# Nanobody edits against methylated-DNA--protein-cysteine methyltransferase

The target was a bacterial methylated-DNA--protein-cysteine methyltransferase.

Target sequence: MNSDWLAICATVEAIPRGRVASYGQVAELAGLPGRARLVGRVLSHLPPGSEVPWQRVVNARGEISLPDDAGARQRRLLEREGVSFSASGKIDMRRFGVLA

Starting nanobody, numbered sequentially like the target: EVQLLESGGGLVQAGDSLRLSCAASGRTKGILVFGWFRQAPGKEREFVAAIFRKSDSTYYADSVKGRFTISRDNAKNTVYLQMNSLKPEDTAIYYCAAVGLDKGRGSSFRRAKFYWGQGTQVTVSS

In silico complex, binder last:
Amino acid sequence: MNSDWLAICATVEAIPRGRVASYGQVAELAGLPGRARLVGRVLSHLPPGSEVPWQRVVNARGEISLPDDAGARQRRLLEREGVSFSASGKIDMRRFGVLA
Amino acid sequence: EVQLLESGGGLVQAGDSLRLSCAASGRTKGILVFGWFRQAPGKEREFVAAIFRKSDSTYYADSVKGRFTISRDNAKNTVYLQMNSLKPEDTAIYYCAAVGLDKGRGSSFRRAKFYWGQGTQVTVSS
């Protein structure tokens, strides 16, 4: 763990309930432009019991990237926050995106 | 702007305890995370511990888990690092850090900014 993971986690924690950001947006807001893959790695290695709201991070197309049970869990958490998905499984990033 | 001021460093013997304090002042409302880093001579600055303001969730480097405890005082904007069972390998300058979202002038988005204290020396003799 280093200062980059702390900046990423702080940025993700700042995403309001009911809003989402893409991995690239999180990277840019954390002062790490172009480091979207680092964001993914940090969020996938959060310690057990972490309260960082990792569920609020999706890909640039508004899609959940996580497979199977992890993806289903992310969707359930977001739906509980009031985020809606289209029939194709996409989130309307104009409506639910954090940069407004 | 946020200013961070560490205190509590010193010379101790292996096995001793020491408590560091970090007082935050200025525009502290935007702070999301407080942390401690350390830098030993000839080494890179490394993460020690962090505490998230909203959740009070804590995180520790593996090398200090079970020995160090980060905490905060809500009333004073002060963060502490309780260091127990100190080892010579813990010898370093310890830096308080804070992360907040900063609004750039002429910008519609906020981005993370690190604030650093001046550092306090901890020396652990064998």

All structures and changes in binding described here came from prediction, not experiment.

## CDR1 and the surrounding loops

Round 1 made the CDR1 edit L32K, which was expected to enhance affinity. L32 had packed on target A10, whereas lysine only grazed A10 and E13. A positive charge near the acidic E13 may have helped, although no salt bridge appeared. This design became the parent, the best so far and the base for further edits.

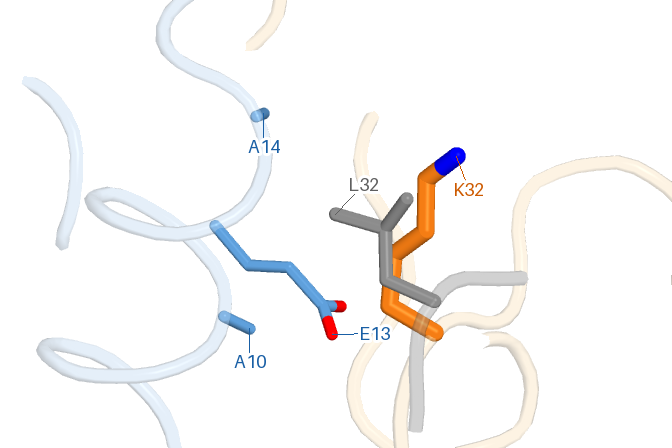
L32K near target A10, E13 and A14, with the old side chain gray, the new one orange and target residues blue. Here and below, any dashes link polar atoms that lie close in one sampled model; the text counts only contacts that most of the models share.

Round 2 combined S55N in CDR2 with R111N and F114Y in CDR3, and the calculation strongly disfavored the set. In the parent, S55 lay against target E51, R111 formed a salt bridge with target E28, and F114 packed on target S3 and L6. The variant could not be placed reliably, so no single edit could be blamed.

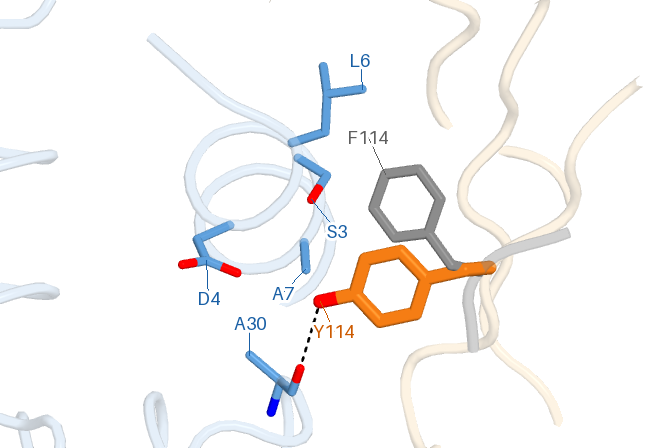
F114Y with target S3, L6 and A7.

The K32E variant of round 3 was expected to be a weaker binder. Glutamate merely brushed target A10 and A14, no longer touching E13. Together with round 1, this suggested that the nearby E13 made a positive charge preferable to a negative one. K32 stayed.

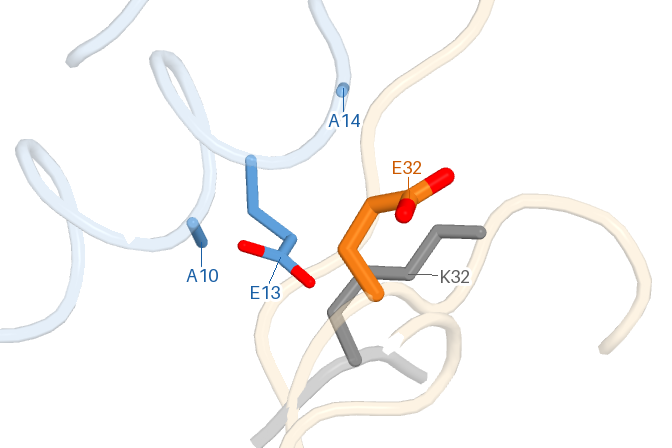
K32E beside target A10, E13 and A14.

## CDR2 and its partners in CDR3

Round 4 introduced Y59D, V99L and F109V, which together were expected to reduce affinity sharply. The parent's Y59, in CDR2, had packed on target M1, W5 and P47 and hydrogen-bonded to S50. In CDR3, V99 had covered target L6 and A10, and F109 had met target L99. Replacing a broad ring with a short acid was a plausible cost, but no dependable complex emerged to test that.

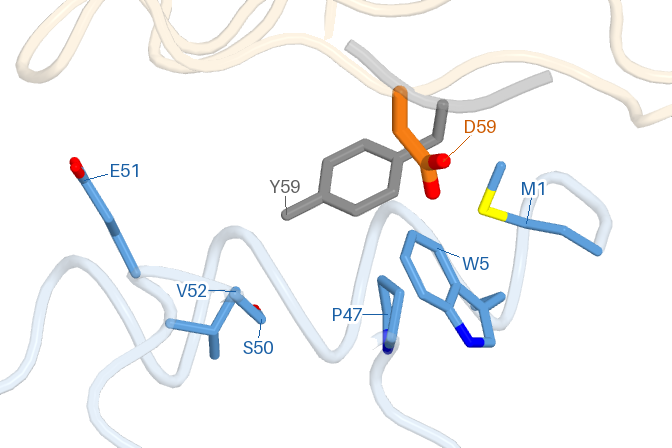
Y59D with target M1, W5, P47 and S50.

In round 5, F52N, K54H, S55V and R111K gave what was expected to be a much weaker binder. Among the original residues, F52 had rested on target W5 and C9, K54 had skimmed target E13, and S55 and R111 had met target E51 and E28, respectively. Losing the nonpolar ring at 52 may have mattered, but the binding arrangement was too uncertain to say.

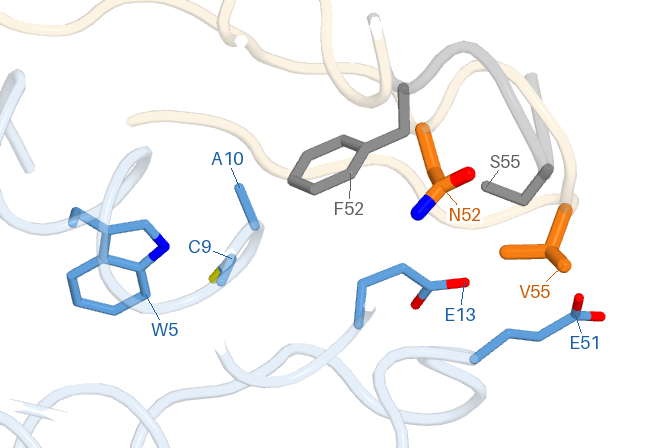
F52N and S55V near target W5, C9, E13 and E51.

Round 6 tried S57K alone, and it was heavily disfavored by the calculation. Serine had lightly touched target E51. Lysine, instead of pairing with that acid, grazed target P48 and G49, while binder R111 lost its hydrogen bond to the backbone of target E28. These small shifts did not explain so large a penalty.

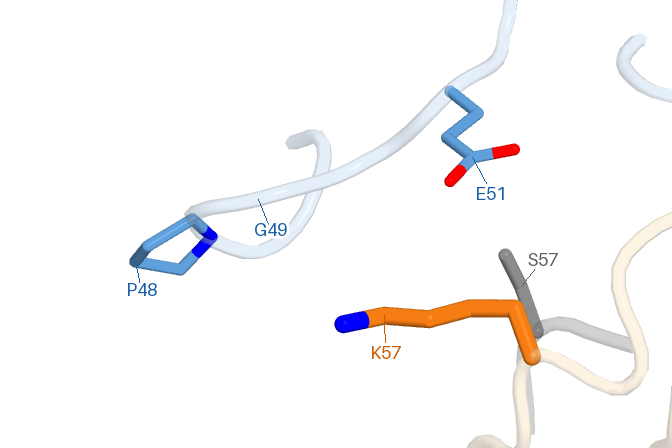
S57K beside target P48, G49 and E51.

Y59F, in round 7, was expected to reduce affinity. Phenylalanine still packed on target W5 and P47, but without a hydroxyl it could only lean on S50, and the M1 contact disappeared. The tyrosine hydroxyl therefore seemed useful at this partly polar site.

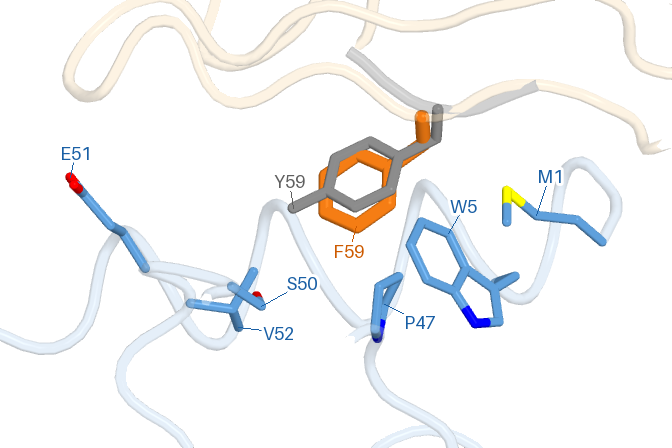
Y59F with target W5, P47 and S50.

Round 8 joined Y59F to V99L and F114L, and the calculation disfavored the result by a wide margin. Beyond removing the hydroxyl, it altered two CDR3 residues that had packed on target L6. No trustworthy pose was found. The penalty exceeded that of Y59F alone, implicating one or both added edits in this combination.

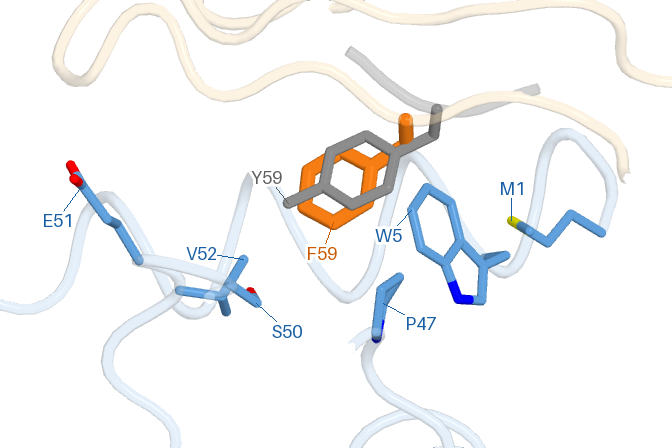
Y59F among target M1, W5, P47 and S50.

With S55R in round 9, the nanobody was expected to be a weaker binder. Arginine turned serine's simple contact with target E51 into a salt bridge, but binder V33 lost target A10, and framework residue F47 shifted from target L6 to W5. The charge pair may have come at the expense of packing on the target's first helix. The round 1 design remained the parent.

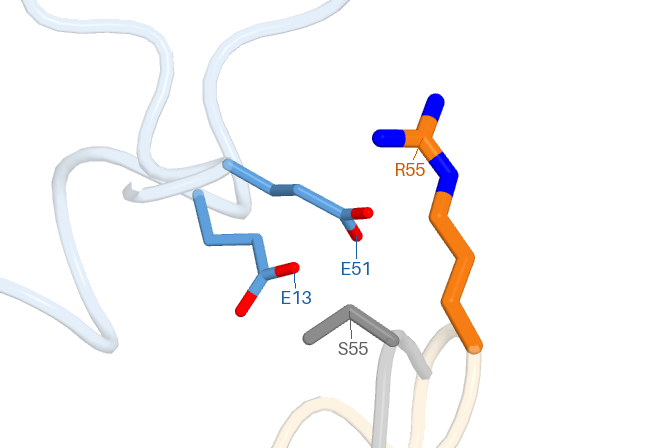
S55R near target E13 and E51.

## CDR3 and the nonpolar surface

Round 10 tested F109I, which was expected to leave affinity about the same. Isoleucine packed on target L99 just as phenylalanine had, suggesting that this contact did not require an aromatic ring. The edit was not kept.

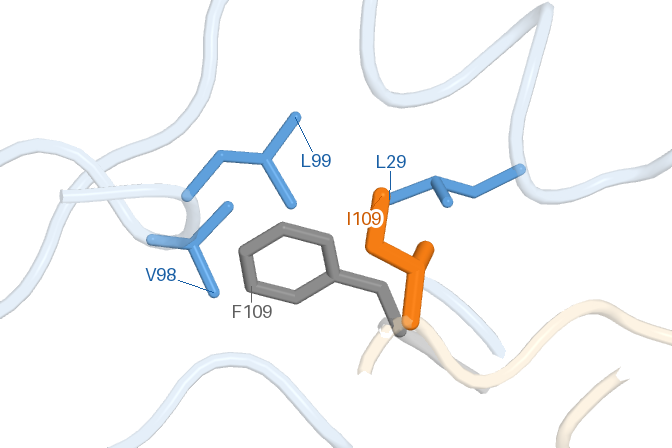
F109I with target L29, V98 and L99.

The calculation disfavored R111W in round 11. Arginine had packed on target E28 and L29, with both a salt bridge to E28 and a hydrogen bond to its backbone. Tryptophan gave up E28, packed on target A14 and L29, and made a backbone hydrogen bond with L29. In this parent, the bulky ring apparently did not repay the lost polar contacts.

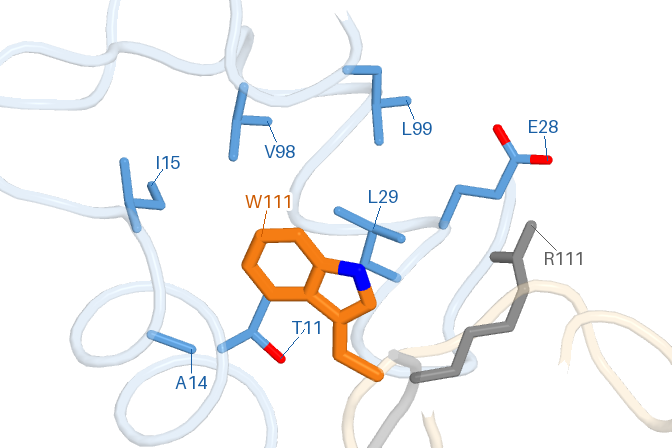
R111W among target A14, E28 and L29.

Round 12 brought together S57E, L101V and S108Y, a set expected to enhance affinity. Where S57 had scarcely reached target E51, glutamate hydrogen-bonded to its backbone and to target S50. In CDR3, V101 packed on target A10 and A14, which leucine had only brushed, and Y108 gained target L99, where serine had made no lasting contact. Binder K32 also settled onto target A10, E13 and A14, although binder F109 left target L99. The credit could not be divided, and all three edits entered the new parent.

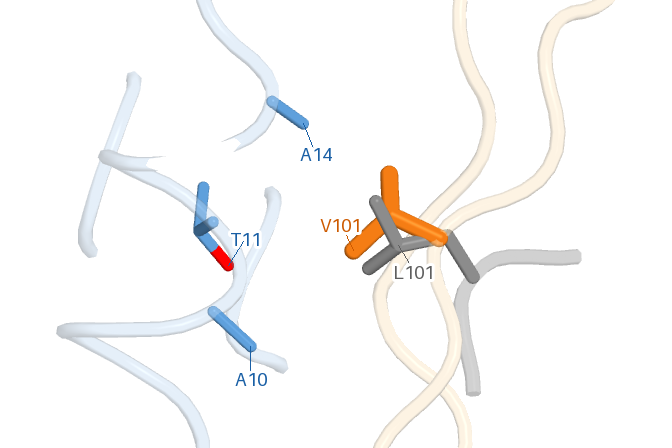
L101V beside target A10, T11 and A14.

## Along the target's first helix and nearby loops

For round 13, V33I, F52L and A112Y were expected to make a far weaker binder. I33 added target L6 and C9 to valine's contact with A10, while L52 kept target V52 but traded W5 and C9 for E13. Y112 spread over target A7, L29, A30 and G31, losing alanine's backbone hydrogen bond with L29, and binder V101 lost target A10. The larger side chains may have wedged CDR3 out of place, though no edit was tested alone.

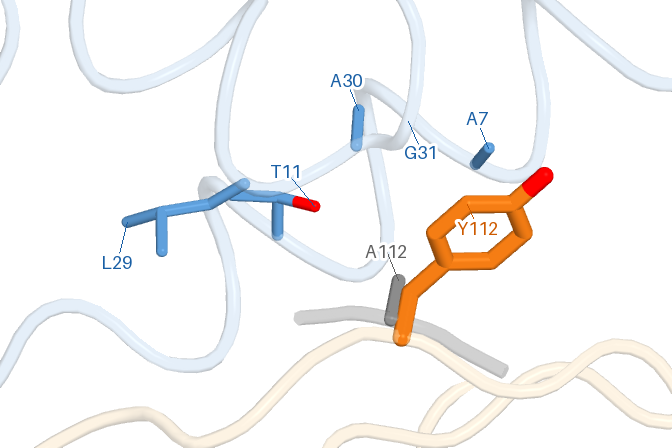
A112Y with target A7, L29, A30 and G31.

F52E followed in round 14 and was expected to reduce affinity greatly. Phenylalanine had packed on target W5, C9 and V52. Glutamate lost that packing and sat close to the like-charged target E13. It hydrogen-bonded to target S50 and the E51 backbone, but binder E57 lost those same bonds. Repulsion and an uncovered nonpolar patch probably both contributed.

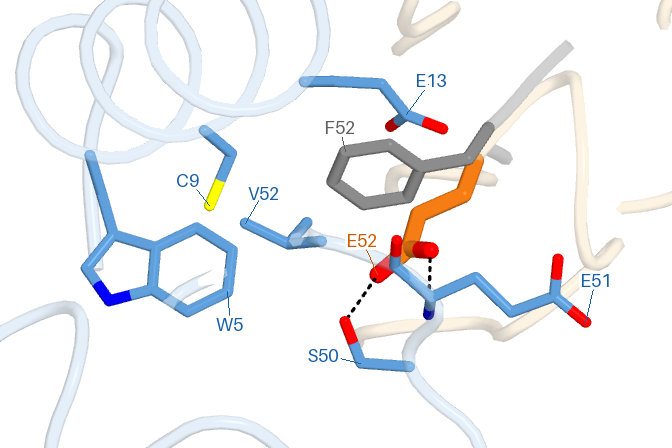
F52E among target W5, C9, E13, S50 and E51.

In round 15, the calculation neither favored nor disfavored F114M. Methionine retained the contact with target S3 but not L6, so the ring's packing on L6 seemed dispensable here. The parent kept F114.

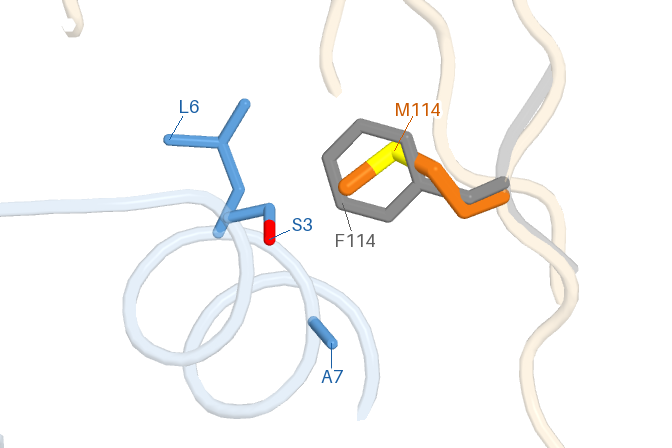
F114M near target S3, L6 and A7.

The CDR2 edit K54R, in round 16, was expected to yield a stronger binder. Lysine had only skimmed target E13, whereas arginine formed salt bridges with both E13 and E51 and hydrogen-bonded to the E51 backbone. Binder F52 also gained contact with E13. Since the charge was unchanged, arginine's reach and broad, forked tip were the likely advantage. This design became the parent.

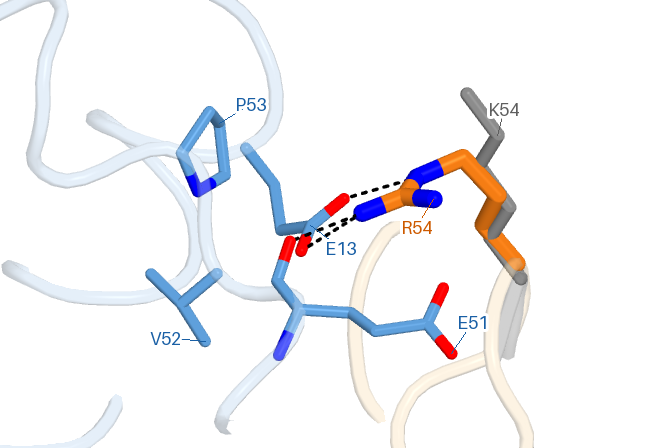
K54R with target E13 and E51.

Round 17 combined F52I, K103V, F109V and R111P, and the calculation favored them. I52 kept target E13 and V52 but released C9. In CDR3, V103 packed on target A14, which lysine had hardly touched. F109 had by now lain across target A14, I15, P16 and L29; valine instead met L29 and V98, preserving a backbone hydrogen bond with target L99. P111 kept target L29, and arginine's salt bridge to E28 was already absent in this parent. Binder S107 also reached target R19. Compact nonpolar residues may have let CDR3 sit more snugly, but their separate effects were unknown. All four were carried forward.

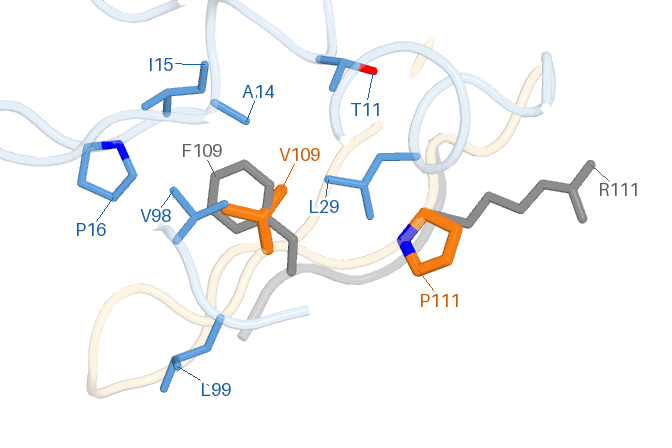
F109V and R111P near target A14, L29, V98 and L99.

V99L, on its own in round 18, was expected to make little difference to affinity. Leucine added target A7 to valine's contacts with L6 and A10, while binder V33 and F114 both lost L6. Packing seemed merely redistributed, and V99 stayed.

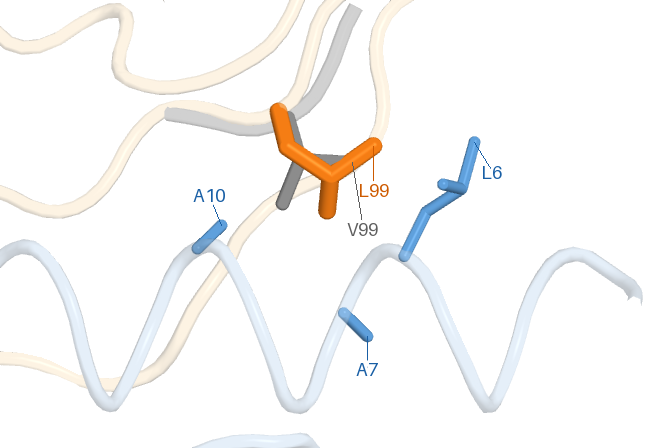
V99L beside target L6, A7 and A10.

## What the target wanted from a binder

The best design came from round 17 and carried L32K, F52I, K54R, S57E, L101V, K103V, S108Y, F109V and R111P. It had a confidently modelled interface and was expected to be a much stronger binder than the starting nanobody.

Final sequence: EVQLLESGGGLVQAGDSLRLSCAASGRTKGIKVFGWFRQAPGKEREFVAAIIRRSDETYYADSVKGRFTISRDNAKNTVYLQMNSLKPEDTAIYYCAAVGVDVGRGSYVRPAKFYWGQGTQVTVSS

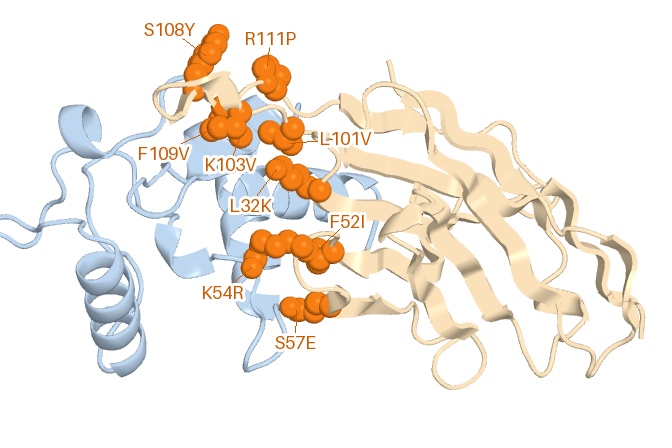
The final complex, with the target pale blue, the binder pale orange and side chains that differ from the start as orange spheres.

The predictions favored nonpolar cover for target L6, A10 and A14, supplied by binder V33, V99, V101, V103 and F114, with framework F37, F47 and nearby A50 also on L6. Binder Y108, V109 and P111 covered the patch of target L29, V98 and L99, supported by backbone hydrogen bonds from binder S107 and V109 to L99 and from binder A112 to L29.

Around target E13, they favored lysine at binder position 32, arginine at 54 and a nonpolar residue at 52, either phenylalanine or, alongside other edits, isoleucine. Tyrosine suited position 59, against target W5 and P47, and the favored designs placed E57 at target S50 and the E51 backbone.

The edits to avoid, by these predictions, were glutamate at 32 or 52, lysine at 57, arginine at 55, phenylalanine at 59, tryptophan at 111 and possibly extra bulk at 112. A new salt bridge or wider packing was not enough in itself, particularly when neighboring residues lost their contacts.